Fitting a nanobody to a phosphopantetheine binding protein

A patch of exposed hydrophobic side chains bordered by both acids and bases poses a double problem: a binder has to cover the nonpolar surface while accommodating the charges around it. Here that patch belongs to a phosphopantetheine binding protein from the Terrabacteria group, and the binder is a nanobody. Every structure and every change in binding described below is computed, not measured.

Target sequence: MRDQTVVDVVFEEWRSALGAEHPAEDDDFFAAGGDSQLALQMVSRIERRLDIRFPLEVLFIEGTLGSVLNACEERVSA

Starting nanobody: EVQLVESGGGLVQPGGSLRLSCTTSTSILVLGRMGWYRQAPGKQRELVASITSDGSTKYADSMKGRFTISRDNARNTVFLEMNNLTTEDTAVYYCNAVRFLSYDGFDEYWGQGTQVTVSS

The predicted pose of the binder on its target:
Amino acid sequence: MRDQTVVDVVFEEWRSALGAEHPAEDDDFFAAGGDSQLALQMVSRIERRLDIRFPLEVLFIEGTLGSVLNACEERVSA
Amino acid sequence: EVQLVESGGGLVQPGGSLRLSCTTSTSILVLGRMGWYRQAPGKQRELVASITSDGSTKYADSMKGRFTISRDNARNTVFLEMNNLTTEDTAVYYCNAVRFLSYDGFDEYWGQGTQVTVSS
Repeated sequence: MRDQTVVDVVFEEWRSALGAEHPAEDDDFFAAGGDSQLALQMVSRIERRLDIRFPLEVLFIEGTLGSVLNACEERVSA
Repeated sequence: EVQLVESGGGLVQPGGSLRLSCTTSTSILVLGRMGWYRQAPGKQRELVASITSDGSTKYADSMKGRFTISRDNARNTVFLEMNNLTTEDTAVYYCNAVRFLSYDGFDEYWGQGTQVTVSS
């Protein structure tokens, strides 16, 4: 079961960064038009809103919206 | 400092094939993610394909089935095999690499670009 606060923040920031209206958990950030600058900006906003440190490697290696959600939920729970 | 040098671009007829190479000045095993981007005139730079240090590959949807990314660890080289090329594939192709420092940052490297032109 996903944390609704994490879902709301991550989906909002993902939509804002990529211009995607209906993001799916399988969507890949870079394949969907992201780049390193957008990645840094999105992650910075997520970190501030959730008060966490997000591992950028997750985004560059795994890259999916689902992987970002998982990493954020793990960090919020810690 | 990591240097990336692309080669293999050029002029090709529609339906043709090209193989791009990107040679790095360091071991590609320490580069967490490498990939190819392209930029056509008047368009934004877009991902073509990427490969991570564990060998996992990803492709932009529009390249699916036509392009293949691969690597040769011994030669510190990443390849992009491009088949069934069309005029829409005309662009400058850039090699890209990312080395992770920590969850606080990364170093990102770009090659100079190699021109691919698909024309009758």

Numbering runs sequentially along each chain and follows no antibody scheme. In the starting model, the nanobody's R33, V98, F100 and F106 gather around target F60, which lies in a helix. Binder K58 and D104 form salt bridges with the target's loop residues D28 and R53, respectively. All substitutions are in the nanobody, and each variant is compared with the parent, the best design up to that point.

1. If I had to sum up the prediction for T52->R in a few words, they would be "far worse". The small CDR2 threonine rests against target I61, and with arginine there the model finds no reliable binding arrangement. A long, charged side chain probably fits poorly beside this nonpolar residue.

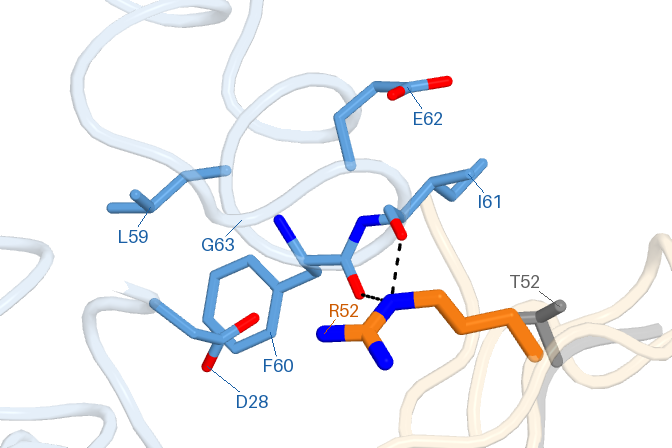
T52->R near target F60, I61 and E62, with the old side chain gray, the new one orange and target residues blue. The close-ups each come from a single predicted structure, whose polar contacts are dashed; the text counts only contacts that most of the models share.

2. Once V30->I, G32->A, V98->P and Y103->R are made, the predicted interaction is severely undermined. In the parent's CDR1, V30 has no lasting contact and G32 grazes target I61. In CDR3, V98 meets target F60 and Y103 lies against target R53. The variant cannot be placed with confidence. Proline could distort CDR3 and arginine could repel target R53, but neither effect is isolated.

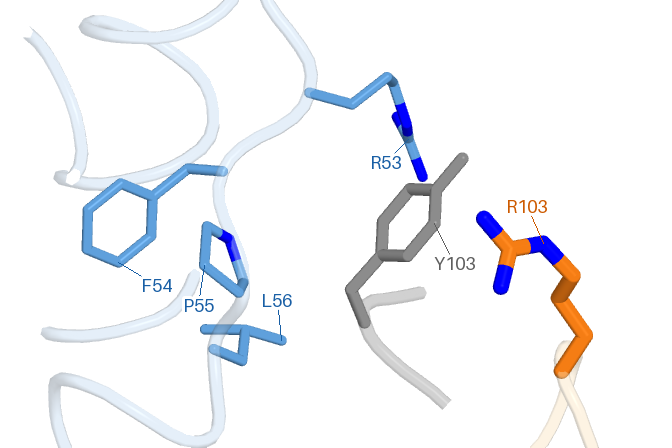
Y103->R laid onto the parent's pose, near target R53, F54, P55 and L56.

3. The modelled interaction between the target and the G105->N variant is essentially unaffected. This CDR3 glycine has no regular partner, while asparagine brushes target L56, and binder Y103 gains a backbone-to-backbone hydrogen bond with that same leucine. The added contacts bring no clear advantage, so glycine stays.

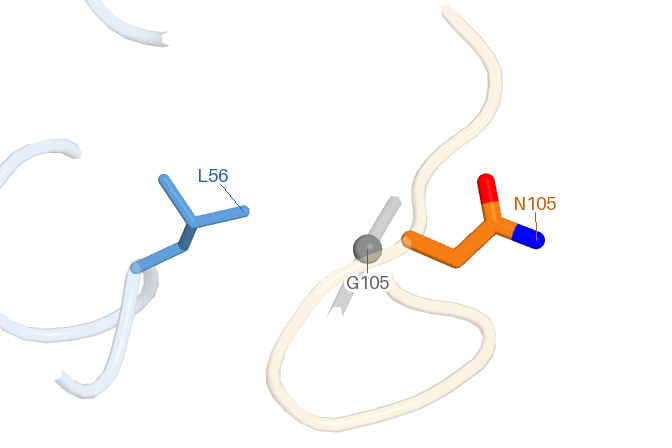
G105->N beside target L56.

4. For R33->I, the computed verdict is no real change from the parent. The CDR1 arginine lies against target F30 and F60 and hydrogen-bonds to the latter's backbone, whereas isoleucine covers target F60 and I61. Binder K58 moves its hydrogen bond from the backbone of target E62 to that of F60, and binder L47 leaves target A31. Gains and losses seem to cancel, and arginine is kept.

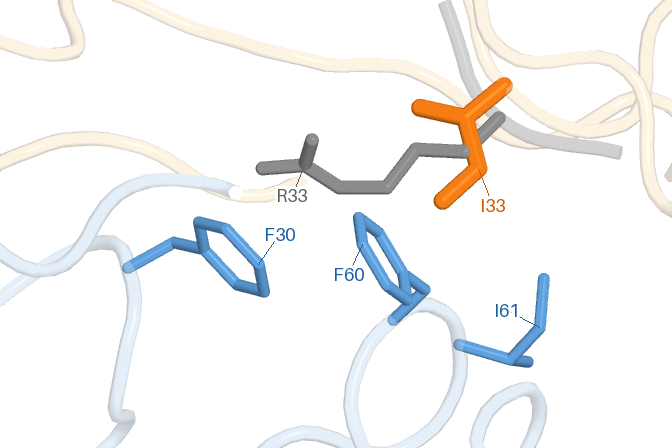
R33->I with target F30, F60 and I61.

5. Put briefly, the prediction for R33->D is much worse. No dependable pose emerges to replace the arginine's contacts with target F30 and F60. Since isoleucine is tolerated, losing the positive charge is unlikely to be the whole cause. More plausibly, a short carboxylate is costly to bury beside aromatic rings.

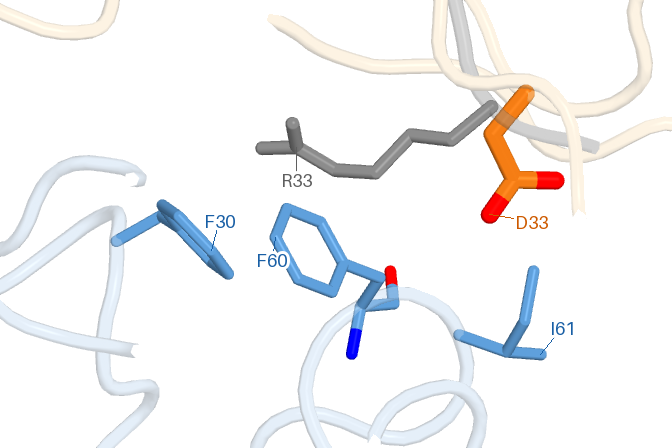
R33->D laid onto the parent's pose, near target F30, F60 and I61.

6. Once F106->Y is made, predicted binding is weakened. The CDR3 phenylalanine sits among target S36, L40, L56 and F60, and the tyrosine variant's placement is uncertain. The only addition is a hydroxyl, which may lack room or a hydrogen-bond partner in this mostly nonpolar pocket.

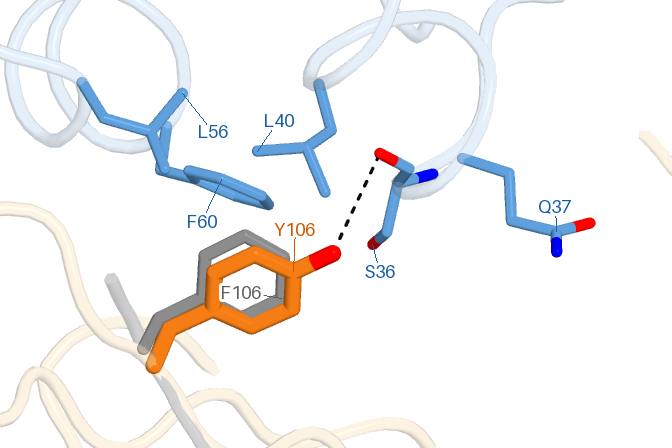
F106->Y among target S36, Q37, L40, L56 and F60.

7. With R33->L, Y59->I, F106->W and E108->S together, the modelled interaction suffers. These alter two binder residues that cover target F60, a CDR2 tyrosine that skims target A31, and the CDR3 glutamate that hydrogen-bonds to target S36. Tryptophan may be too large for the pocket, but without a trustworthy structure or separate variants the blame cannot be assigned.

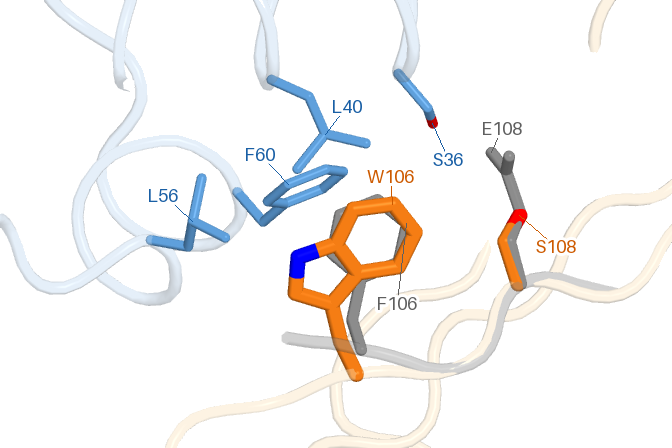
F106->W and E108->S laid onto the parent's pose, near target S36, L40, L56 and F60.

8. For F106->I, the computed verdict is an improvement on the parent. Isoleucine keeps the contacts with target L40 and F60 but gives up those with S36 and L56. It is nonpolar, like most of the pocket, though the reduced contact does not explain the gain. This variant becomes the parent.

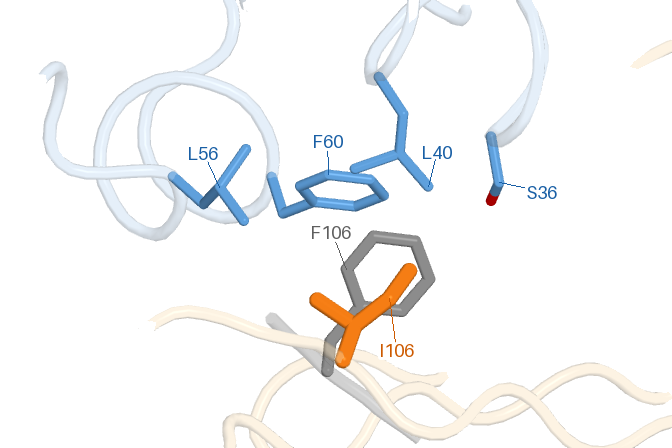
F106->I among target S36, L40, L56 and F60.

9. If I had to sum up the prediction for Y59->L in a word, it would be neutral. The CDR2 tyrosine only just reaches target A31, and leucine makes no persistent contact. There appears to be little to lose at this margin, and the parent keeps its tyrosine.

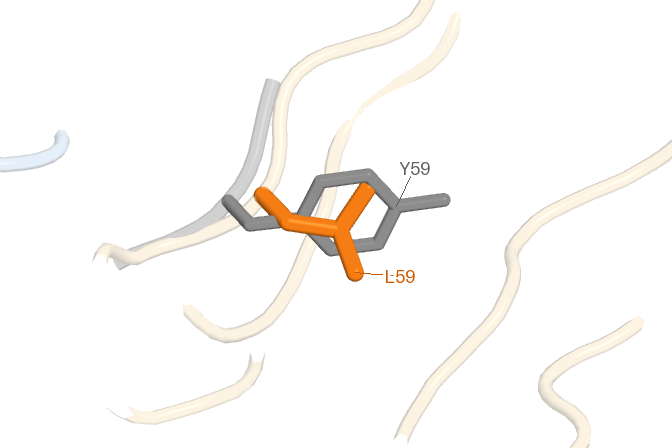
Y59->L, with no target residue close enough to be drawn.

10. Once L29->F, G32->A, V98->P and I106->F are made, predicted binding falls sharply. In the parent, L29 in CDR1 has no stable contact, G32 grazes target I61, V98 meets target F60, and I106 meets target L40 and F60. The variant has no convincing pose. It shares G32->A and V98->P with variant 2, which casts suspicion on that pair without separating them.

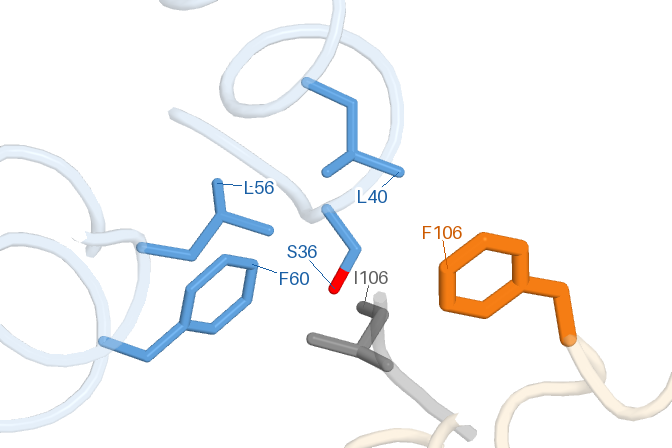
I106->F laid onto the parent's pose, near target S36, L40, L56 and F60.

11. With V98->I, F100->L, Y103->E and D104->Y, all in CDR3, the modelled interaction benefits. Binder I98 still touches target F60, while L100 keeps target E57 and I61 but lets go of F60. Binder Y103 has no steady partner in this parent. Its replacement, E103, lies against target P55 and E57, makes backbone-to-backbone hydrogen bonds with target L56 and E57, and forms a salt bridge with target R75, although it comes close to the like charge of E57. At binder position 104, tyrosine gives up the salt bridge with target R53, spreads over R53, F54 and P55, and hydrogen-bonds to R75. Elsewhere, binder R33 loses its packing against target F60, and binder I106 loses target L40. The broader hold around target P55 plausibly outweighs these losses, but the credit belongs to the set, and all four substitutions are carried forward.

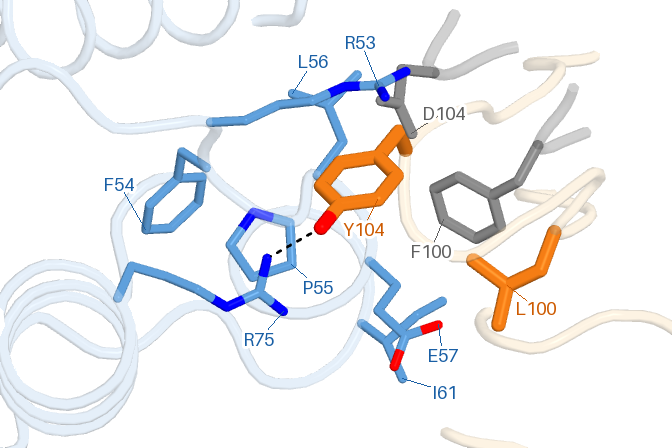
D104->Y and F100->L with target R53, F54, P55, E57, I61 and R75.

12. For E108->H, the computed verdict is a large regression from the parent. Glutamate hydrogen-bonds to target S36, and with histidine the model cannot settle on a binding geometry. The shorter, mostly neutral ring may be unable to stand in for a flexible carboxylate as the serine's partner.

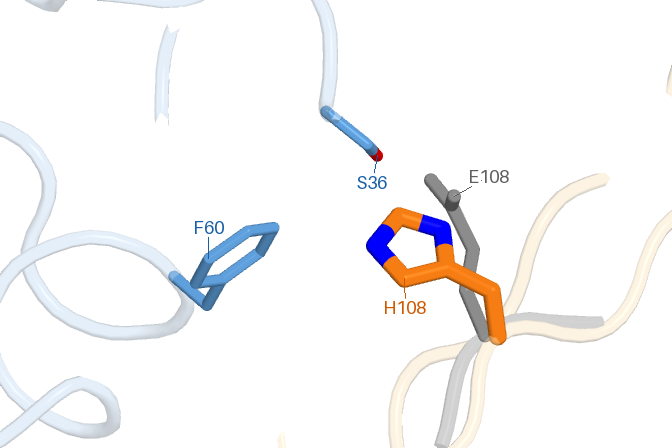
E108->H laid onto the parent's pose, near target S36 and F60.

13. In short, the prediction for L100->Y is far worse. Leucine touches target E57 and I61, but tyrosine keeps only E57, and binder E103 loses its backbone hydrogen bond to that residue. Phenylalanine fits position 100 in earlier designs, so the trouble may be the hydroxyl, or a ring's bulk within the remodelled loop.

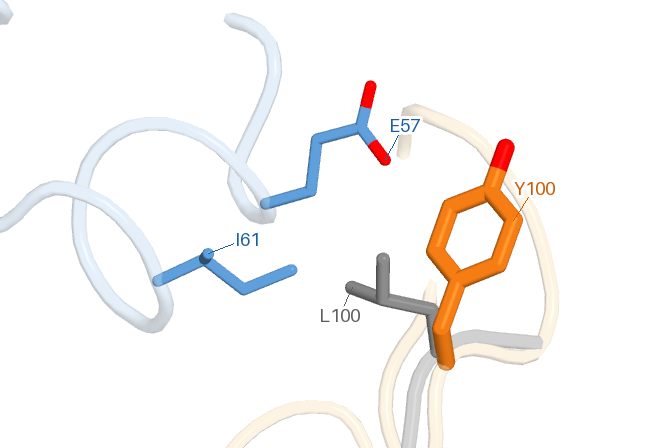
L100->Y beside target E57 and I61.

14. Once R33->L, K58->H, L100->K and Y104->Q are made, the predicted interaction is badly undermined. In this parent, both R33 and the CDR2 residue K58 form salt bridges with target D28. The variant removes both charges, puts lysine where leucine covers target I61, and drops the ring lying across target R53, F54 and P55. Any of these could matter, and there is no reliable pose to consult.

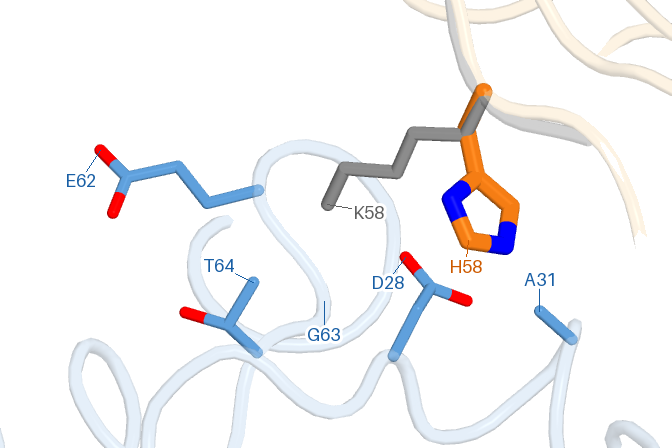
K58->H laid onto the parent's pose, near target D28, A31 and E62.

15. With K58->R, Y59->D, I98->F and Y104->D, the modelled interaction suffers greatly. Binder R58 keeps the salt bridge with target D28 but lacks lysine's hydrogen bond to the target E62 backbone, which binder R33 takes up. Binder D59 makes no lasting contact, and F98 reaches target F30 as well as F60. Binder D104 regains its salt bridge with target R53 at the expense of the tyrosine's contacts, while E103 loses target P55 and its backbone bonds to target L56 and E57. This loosening of CDR3 is a likely cause, though no single substitution can be blamed.

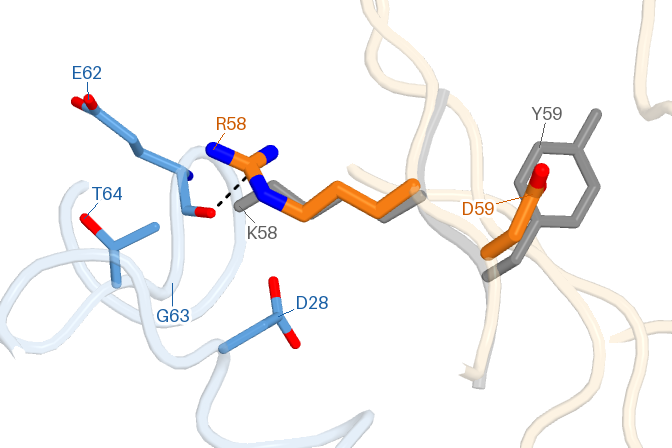
K58->R and Y59->D near target D28, E62, G63 and T64.

16. For R33->H, the computed verdict is a step back from the parent. Arginine here pairs with target D28 and leans on target I61. Histidine only brushes target F60, and framework residue L47 loses target A31. Histidine seems to supply neither arginine's reach nor the nonpolar packing that isoleucine offers in variant 4.

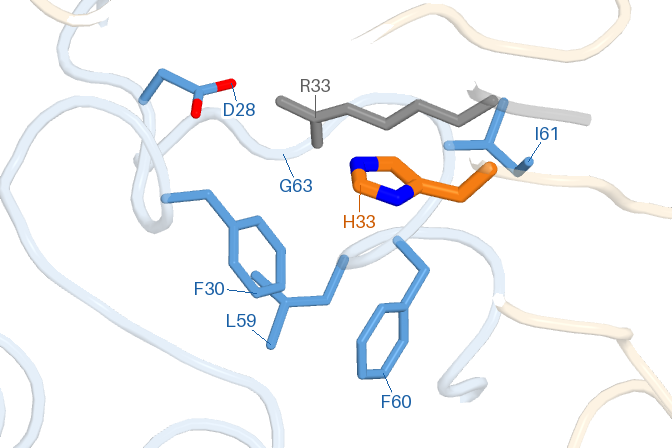
R33->H with target D28, F30, F60 and I61.

17. In a word, the prediction for I106->F is better. Isoleucine now touches only target F60, whereas phenylalanine reaches S36, L40 and L56 as well, and binder L100 gains contact with target F60. This reverses the preference seen in variant 8, presumably because the intervening CDR3 substitutions change how position 106 meets the pocket. A choice can therefore be worth retesting once its neighbours change. Phenylalanine is carried forward.

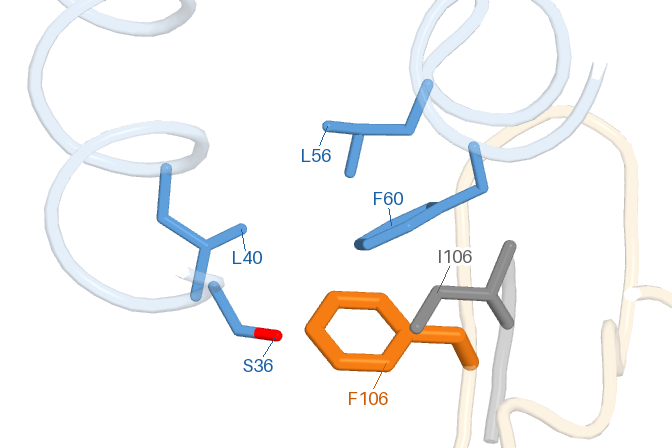
I106->F among target S36, L40, L56 and F60.

18. Once E103->W is made, predicted binding is greatly weakened. Tryptophan lies against target P55 and R75 and keeps the backbone bond to target L56, but the salt bridge with R75 and the backbone bond to E57 disappear. Binder Y104 also loses target P55 and R75. The bulky ring probably both forfeits a charge pair and displaces its neighbour.

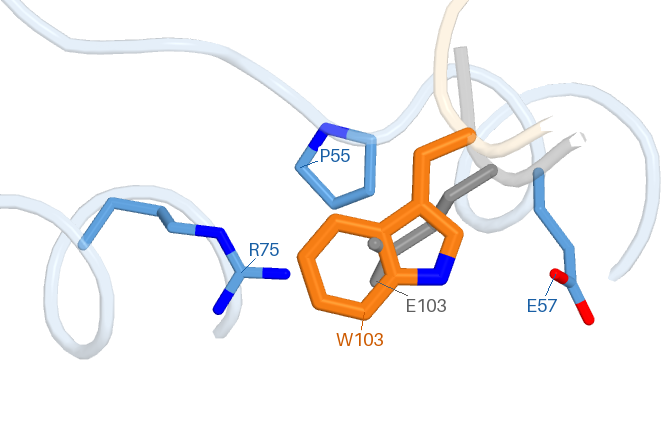
E103->W with target P55, E57 and R75.

19. The modelled interaction between the target and the K58->T variant is about unchanged. Threonine touches target A31 in place of lysine's salt bridge with target D28 and hydrogen bond to the target E62 backbone. Binder R33 and D61 gain hydrogen bonds to the backbones of target F60 and A31, respectively, which may compensate, although binder E103 now sits near the like-charged target E57. Lysine stays.

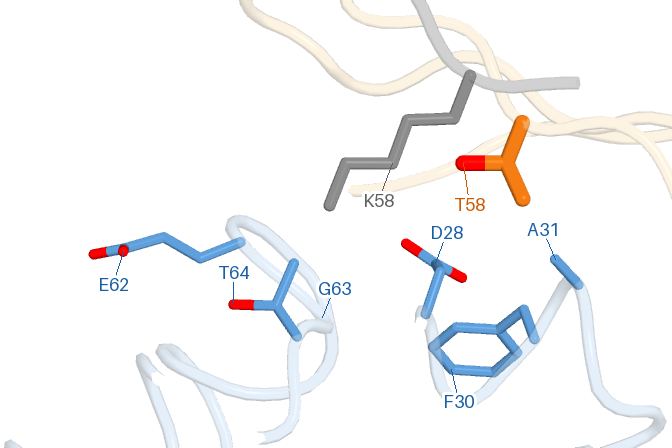
K58->T near target D28, F30, A31 and E62.

The best design overall is variant 17, which differs from the start by V98->I, F100->L, Y103->E and D104->Y. It is predicted to bind far better than the starting nanobody, with moderate confidence in the modelled interface.

Final nanobody: EVQLVESGGGLVQPGGSLRLSCTTSTSILVLGRMGWYRQAPGKQRELVASITSDGSTKYADSMKGRFTISRDNARNTVFLEMNNLTTEDTAVYYCNAIRLLSEYGFDEYWGQGTQVTVSS

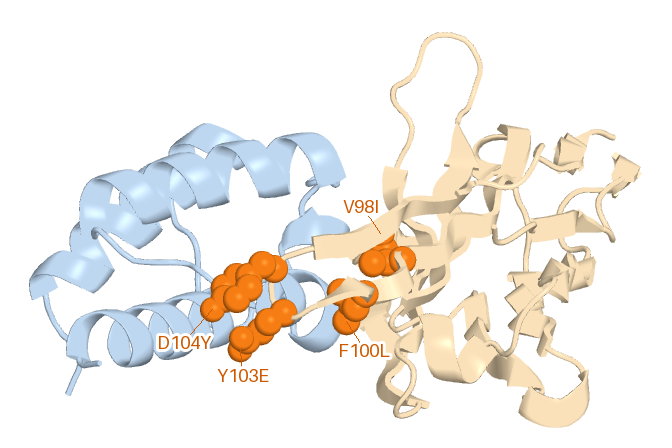
The whole final complex, with the target pale blue, the binder pale orange and side chains that differ from the start as orange spheres.

The predictions favor nonpolar cover for target F60 and I61, supplied largely by binder I98, L100 and F106. At position 106, the choice between phenylalanine and isoleucine depends on the surrounding loop. Beside this core, they favor a glutamate at binder position 103, pairing with target R75 while its backbone bonds to target L56 and E57, and a tyrosine at 104 lying across target R53, F54 and P55. They also favor keeping the binder's small T52 against target I61 and its E108 as a partner for target S36.

There is some latitude elsewhere in the binder: in the backgrounds tried, position 33 accepts arginine or isoleucine, 58 lysine or threonine, and 59 tyrosine or leucine. The predictions argue against aspartate or histidine at 33, arginine at 52, tyrosine at 100 or 106, tryptophan at 103 and histidine at 108, and less directly against combining alanine at 32 with proline at 98.